The target was a transcriptional regulator from Pseudomonadota.

Target sequence: MQIKPIRTVADNEAALKRIEQLFDAEPNTLEGDELEVLLTLVSAFEDAHFPIEAPDPIAAIQFRMEQ

Starting nanobody: QVQLQESGGGLVQAGGSLRLSCAASGNISKILITGWYRQAPGKERELVASIFRMGSINYADSVKGRFTISRDNAKNTVYLQMNSLKPEDTAVYYCAAATVTSLYYGTDREESYAYWGQGTQVTVSS

All structures and outcomes described here were predicted by computation, and none was measured in an experiment.

## Mutant 1

L103->V, applied to the starting nanobody, yielded a tighter predicted binder and became the template. In CDR3, the leucine had rested on target L39, whereas valine reached both L39 and F23. Joining these hydrophobic side chains may have outweighed the losses nearby: binder Y105 gave up target P27 and its hydrogen bond to E36, and binder T107 came off F23.

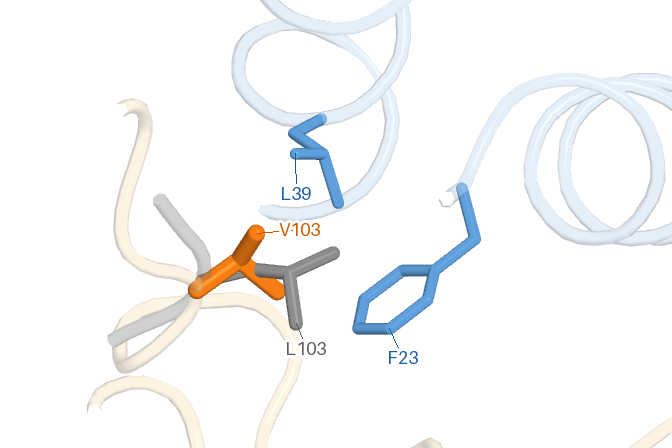
L103->V is shown with target F23 and L39, the old side chain gray, the new one orange and the target residues blue. These views use one predicted model apiece and draw its polar contacts as dashes; only those that persist from model to model count as bonds in the text.

## Mutant 2

Given V103->P + T107->I, the mutant was expected to fall short of the template in binding. Proline let go of target F23 and L39, while isoleucine settled against F23. Binder L32 and Y104 also gained hydrophobic contacts, so the interface offered no clear explanation for the decline.

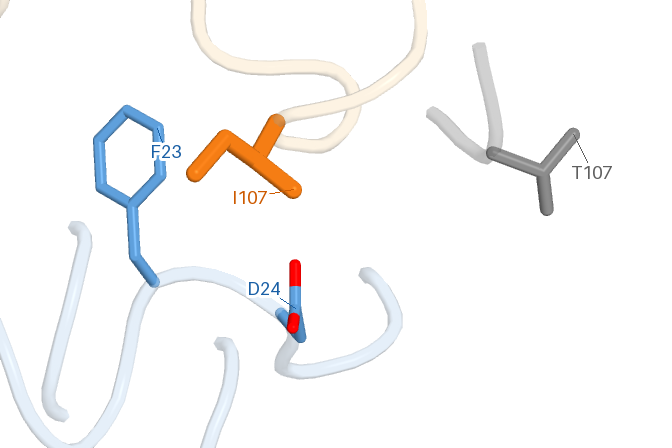
T107->I is shown near target F23 and D24, with the old binder superposed on the new pose.

## Mutant 3

With I33->L + F52->N, predicted binding was far worse. Binder I33 in CDR1 and F52 in CDR2 had both leaned on target F23, with F52 also covering E20. The mutant could not be placed reliably. Trading an aromatic ring for a small polar amide was the likelier cause, though it was not tested alone.

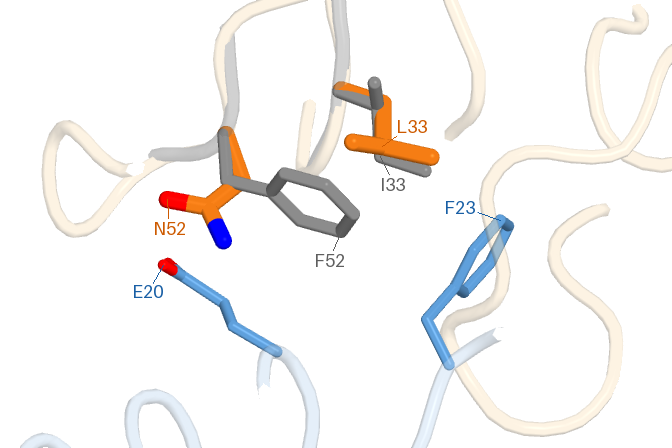
F52->N + I33->L is shown beside target E20 and F23, with the mutant superposed on the template's pose.

## Mutant 4

M54->L + V100->I yielded predicted binding equivalent to the template's, and neither was kept. In CDR2, leucine retained methionine's contacts with target L16, K17 and E20 but missed E13. In CDR3, isoleucine covered target L39, V42 and S43, as valine had. Elsewhere, binder L32 gained target F23, while binder S56 lost part of its hold on E20.

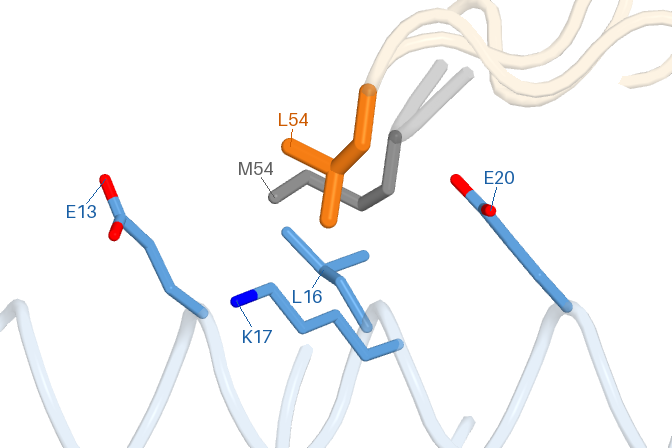
M54->L is shown against target E13, L16, K17 and E20.

## Mutant 5

Given R53->M + Y105->N + S112->D, binding was expected to fall far below the template's, and no credible pose emerged. Binder R53 in CDR2 had lain against target L16 and formed a salt bridge with E46, which methionine cannot make. In CDR3, Y105 had covered target E36 and L39, while S112 only grazed F23. Losing either the charge pair or the ring could have been responsible.

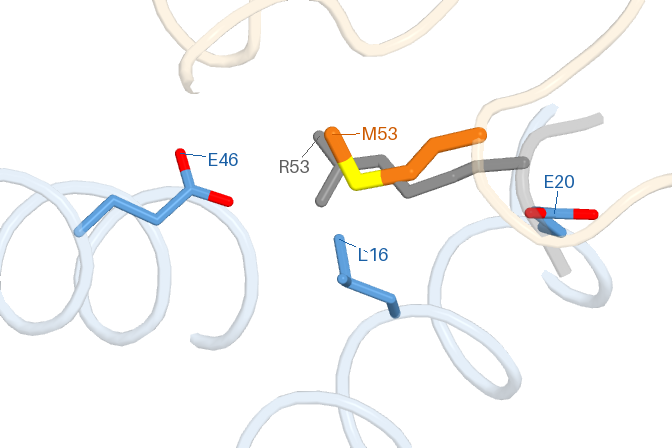
R53->M is shown with target L16, E20 and E46.

## Mutant 6

As for V103->P alone, predicted binding was about the same, and the template stayed. Proline again released target F23 and L39, but binder L32 picked up F23, and binder Y105 reached F23 and L35, perhaps in compensation. This suggested that mutant 2 had suffered from adding T107->I in that background.

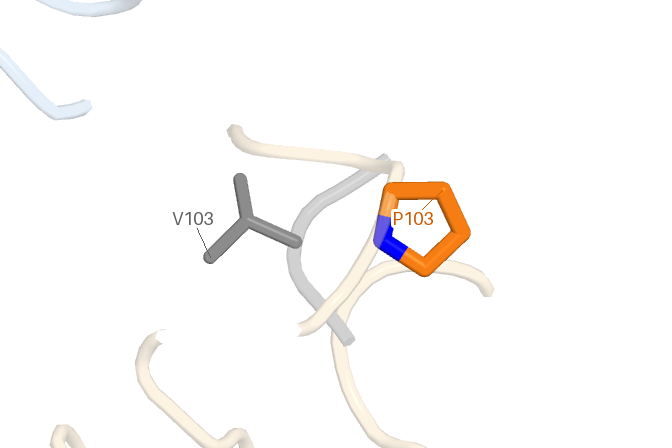
V103->P is shown with the old binder superposed on the new pose and no target residue near enough to draw.

## Mutant 7

V100->I yielded a binder computed to match the template and was not retained. The larger side chain stayed on target V42 and S43 but lost L39, so the extra carbon brought no new partner.

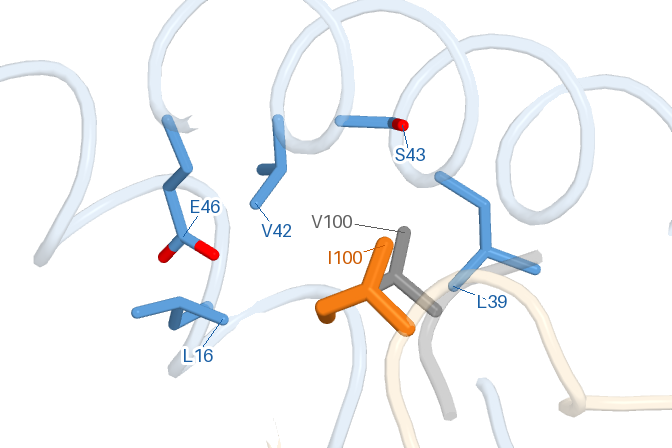
V100->I is shown among target L16, L39, V42, S43 and E46.

## Mutant 8

Given I33->L + G55->N + V103->P, the mutant was expected to surpass the template in binding, and it became the new one. Binder L33 kept the contact with target F23, and N55 in CDR2 only brushed E20, as glycine had. Proline made no lasting contact, binder L32 and Y105 gathered around F23 as in mutant 6, and binder V100 lost target V42.

Since proline alone had been neutral, the gain probably involved one or both of its companions, although their contacts did not show how.

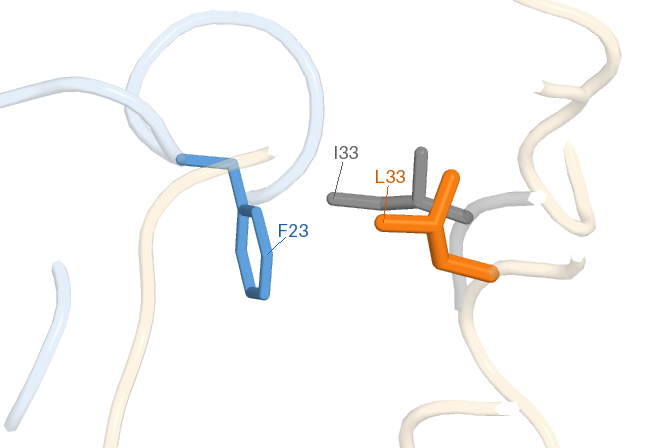
I33->L is shown next to target F23.

## Mutant 9

With G26->K + N27->H + R53->F, predicted binding was much worse, and the pose was unreliable. Binder G26 and N27 in CDR1 had merely skimmed target E53 and F63, respectively, whereas R53 had paired with target E46. As in mutant 5, suspicion fell on the missing salt bridge, but the accompanying mutations prevented a firm assignment.

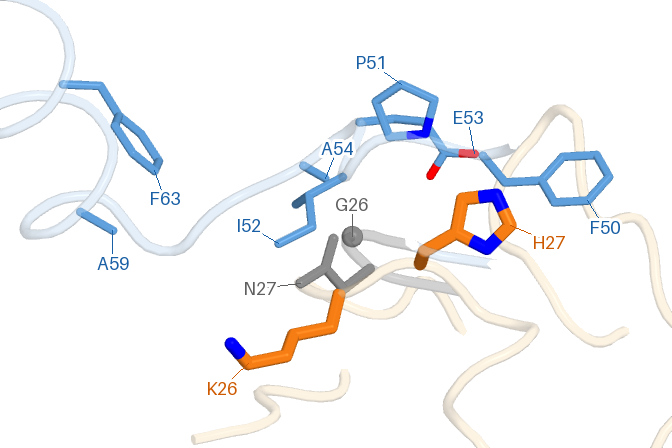
N27->H + G26->K is shown near target F50 through A54, A59 and F63.

## Mutant 10

I28->V + N55->G + V100->L yielded predicted binding on a par with the template, which stood. In CDR1, position 28 lost a faint contact with target E53, while binder L100 added target V42 to S43. Glycine remained at the edge of target E20, hinting that the asparagine was dispensable.

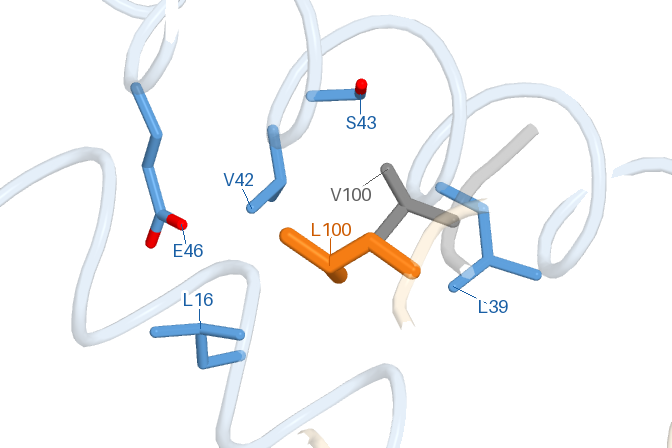
V100->L is shown among target L16, L39, V42, S43 and E46.

## Mutant 11

Given T99->V, the mutant was expected to equal the template in binding and was set aside. This CDR3 swap replaced a hydroxyl with a methyl, and neither residue engaged the target consistently, which presumably explained the indifference.

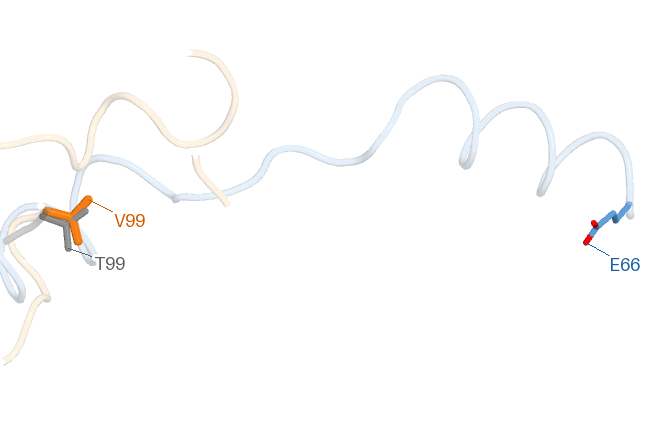
T99->V is shown with target E66.

## Mutant 12

For V100->I on the newer template, predicted binding was again about the same, so valine stayed. Isoleucine exchanged target S43 for L39 and V42. This helical face seemed to accommodate several branched aliphatic residues without preferring one.

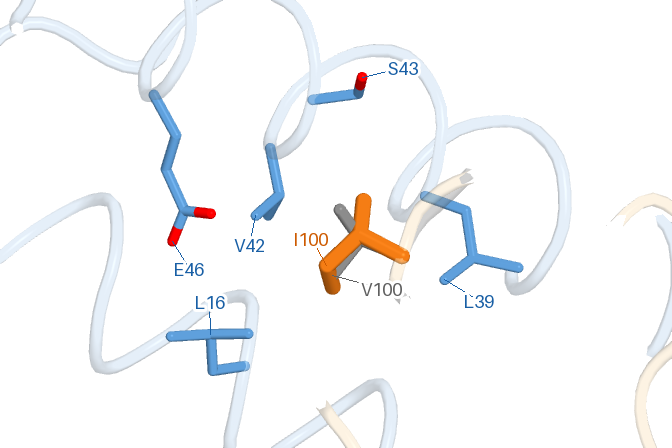
V100->I is shown facing target L16, L39, V42, S43 and E46.

## Mutant 13

F52->L yielded a looser predicted binder and was dropped. Leucine still touched target E20 and F23, and binder R53 and T107 even gained contacts, but binder L32 lost target I19. A broad, flat ring probably fitted against F23 better than a branched chain, consistent with the poor result when asparagine sat here.

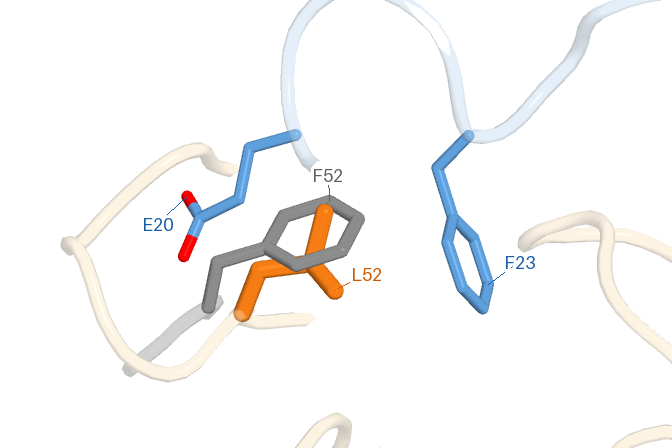
F52->L is shown against target E20 and F23.

## Mutant 14

Given I28->E + T107->I, binding was expected to exceed the template's, and both mutations were carried forward. Binder I107 gave up threonine's side-chain hydrogen bond to target D24, kept the backbone one, and nestled against F23 and D24. Binder E28 found no stable partner.

The added packing was the more visible explanation, but the two mutations were not separated. T107->I had also been unfavorable in mutant 2, so any benefit apparently depended on its surroundings.

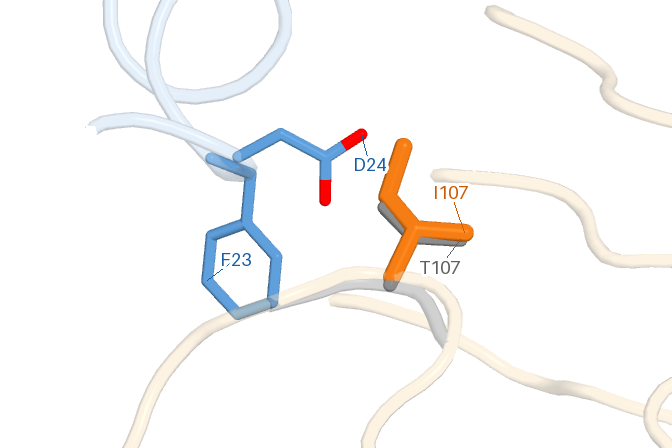
T107->I is shown beside target F23 and D24.

## Mutant 15

With L32->S + G106->A + I107->L, predicted binding was far worse, and no dependable complex was obtained. All three binder positions had engaged target F23: L32 bridged it to I19, G106 made a backbone-to-backbone hydrogen bond with it, and I107 lay against it. Serine removed hydrophobic surface, alanine may have restricted the loop, and leucine shifted the branch point. Any of these could have contributed.

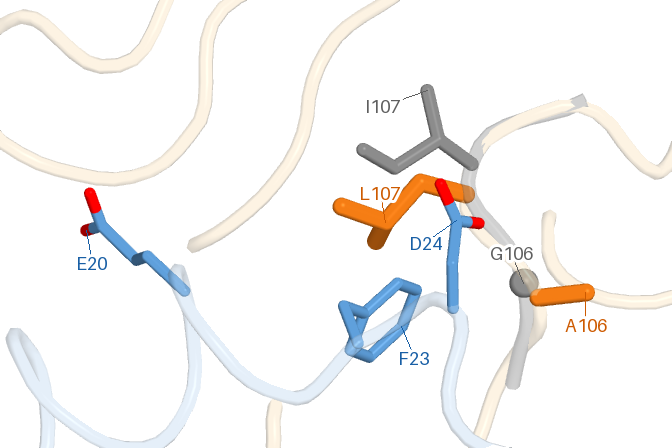
I107->L + G106->A is shown near target E20, F23 and D24, with the mutant superposed on the template's pose.

## Mutant 16

M54->F + Y104->F yielded a much looser predicted binder, leaving the template in place. Binder F54 kept methionine's partners, and F104 in CDR3 met target F23, L35 and L39, where tyrosine had hardly reached F23. However, binder S56 lost its packing and backbone hydrogen bond with target E20, and binder Y105 lost its hydrogen bond to E36. The rings may have been accommodated at the expense of these polar interactions.

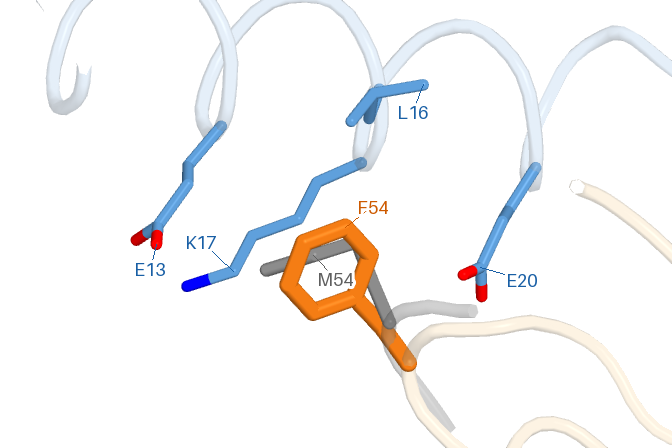
M54->F is shown against target E13, L16, K17 and E20.

## The final design and what the target wants

Mutant 14 was the best overall, differing from the start by I28->E + I33->L + G55->N + L103->P + T107->I. Its predicted binding was far better than the starting nanobody's, although confidence in the modelled interface was only moderate.

Final sequence: QVQLQESGGGLVQAGGSLRLSCAASGNESKILLTGWYRQAPGKERELVASIFRMNSINYADSVKGRFTISRDNAKNTVYLQMNSLKPEDTAVYYCAAATVTSPYYGIDREESYAYWGQGTQVTVSS

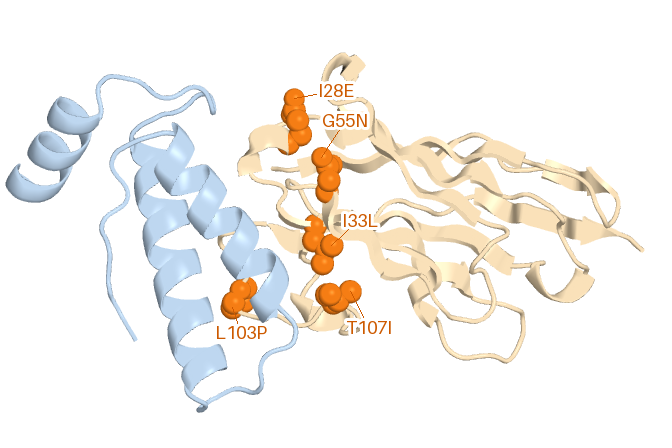
The final complex is shown with the target pale blue, the binder pale orange and the side chains changed from the start as orange spheres.

The predictions favored a hydrophobic collar around target F23, built from aliphatic residues at binder 32 and 33, phenylalanine at 52, tyrosine at 105 and, in this background, isoleucine at 107, with G106 supplying a backbone hydrogen bond. Around it, the best design answered the target's acidic residues: binder K30 and R53 formed salt bridges with target D47 and E46, respectively, binder S56 hydrogen-bonded to E20, and binder Y105 to E36. A flexible nonpolar chain at binder 54, methionine or leucine, suited the helix bearing target L16 and K17.

Binder 100 accepted valine, isoleucine or leucine, and 103 accepted valine or proline. The predictions argued against removing the ring at 52 and, less directly because those mutations came in groups, against losing R53, placing small polar residues at 32 or 105, replacing G106, or putting phenylalanine at both 54 and 104. Extra hydrophobic contact alone did not ensure better predicted binding.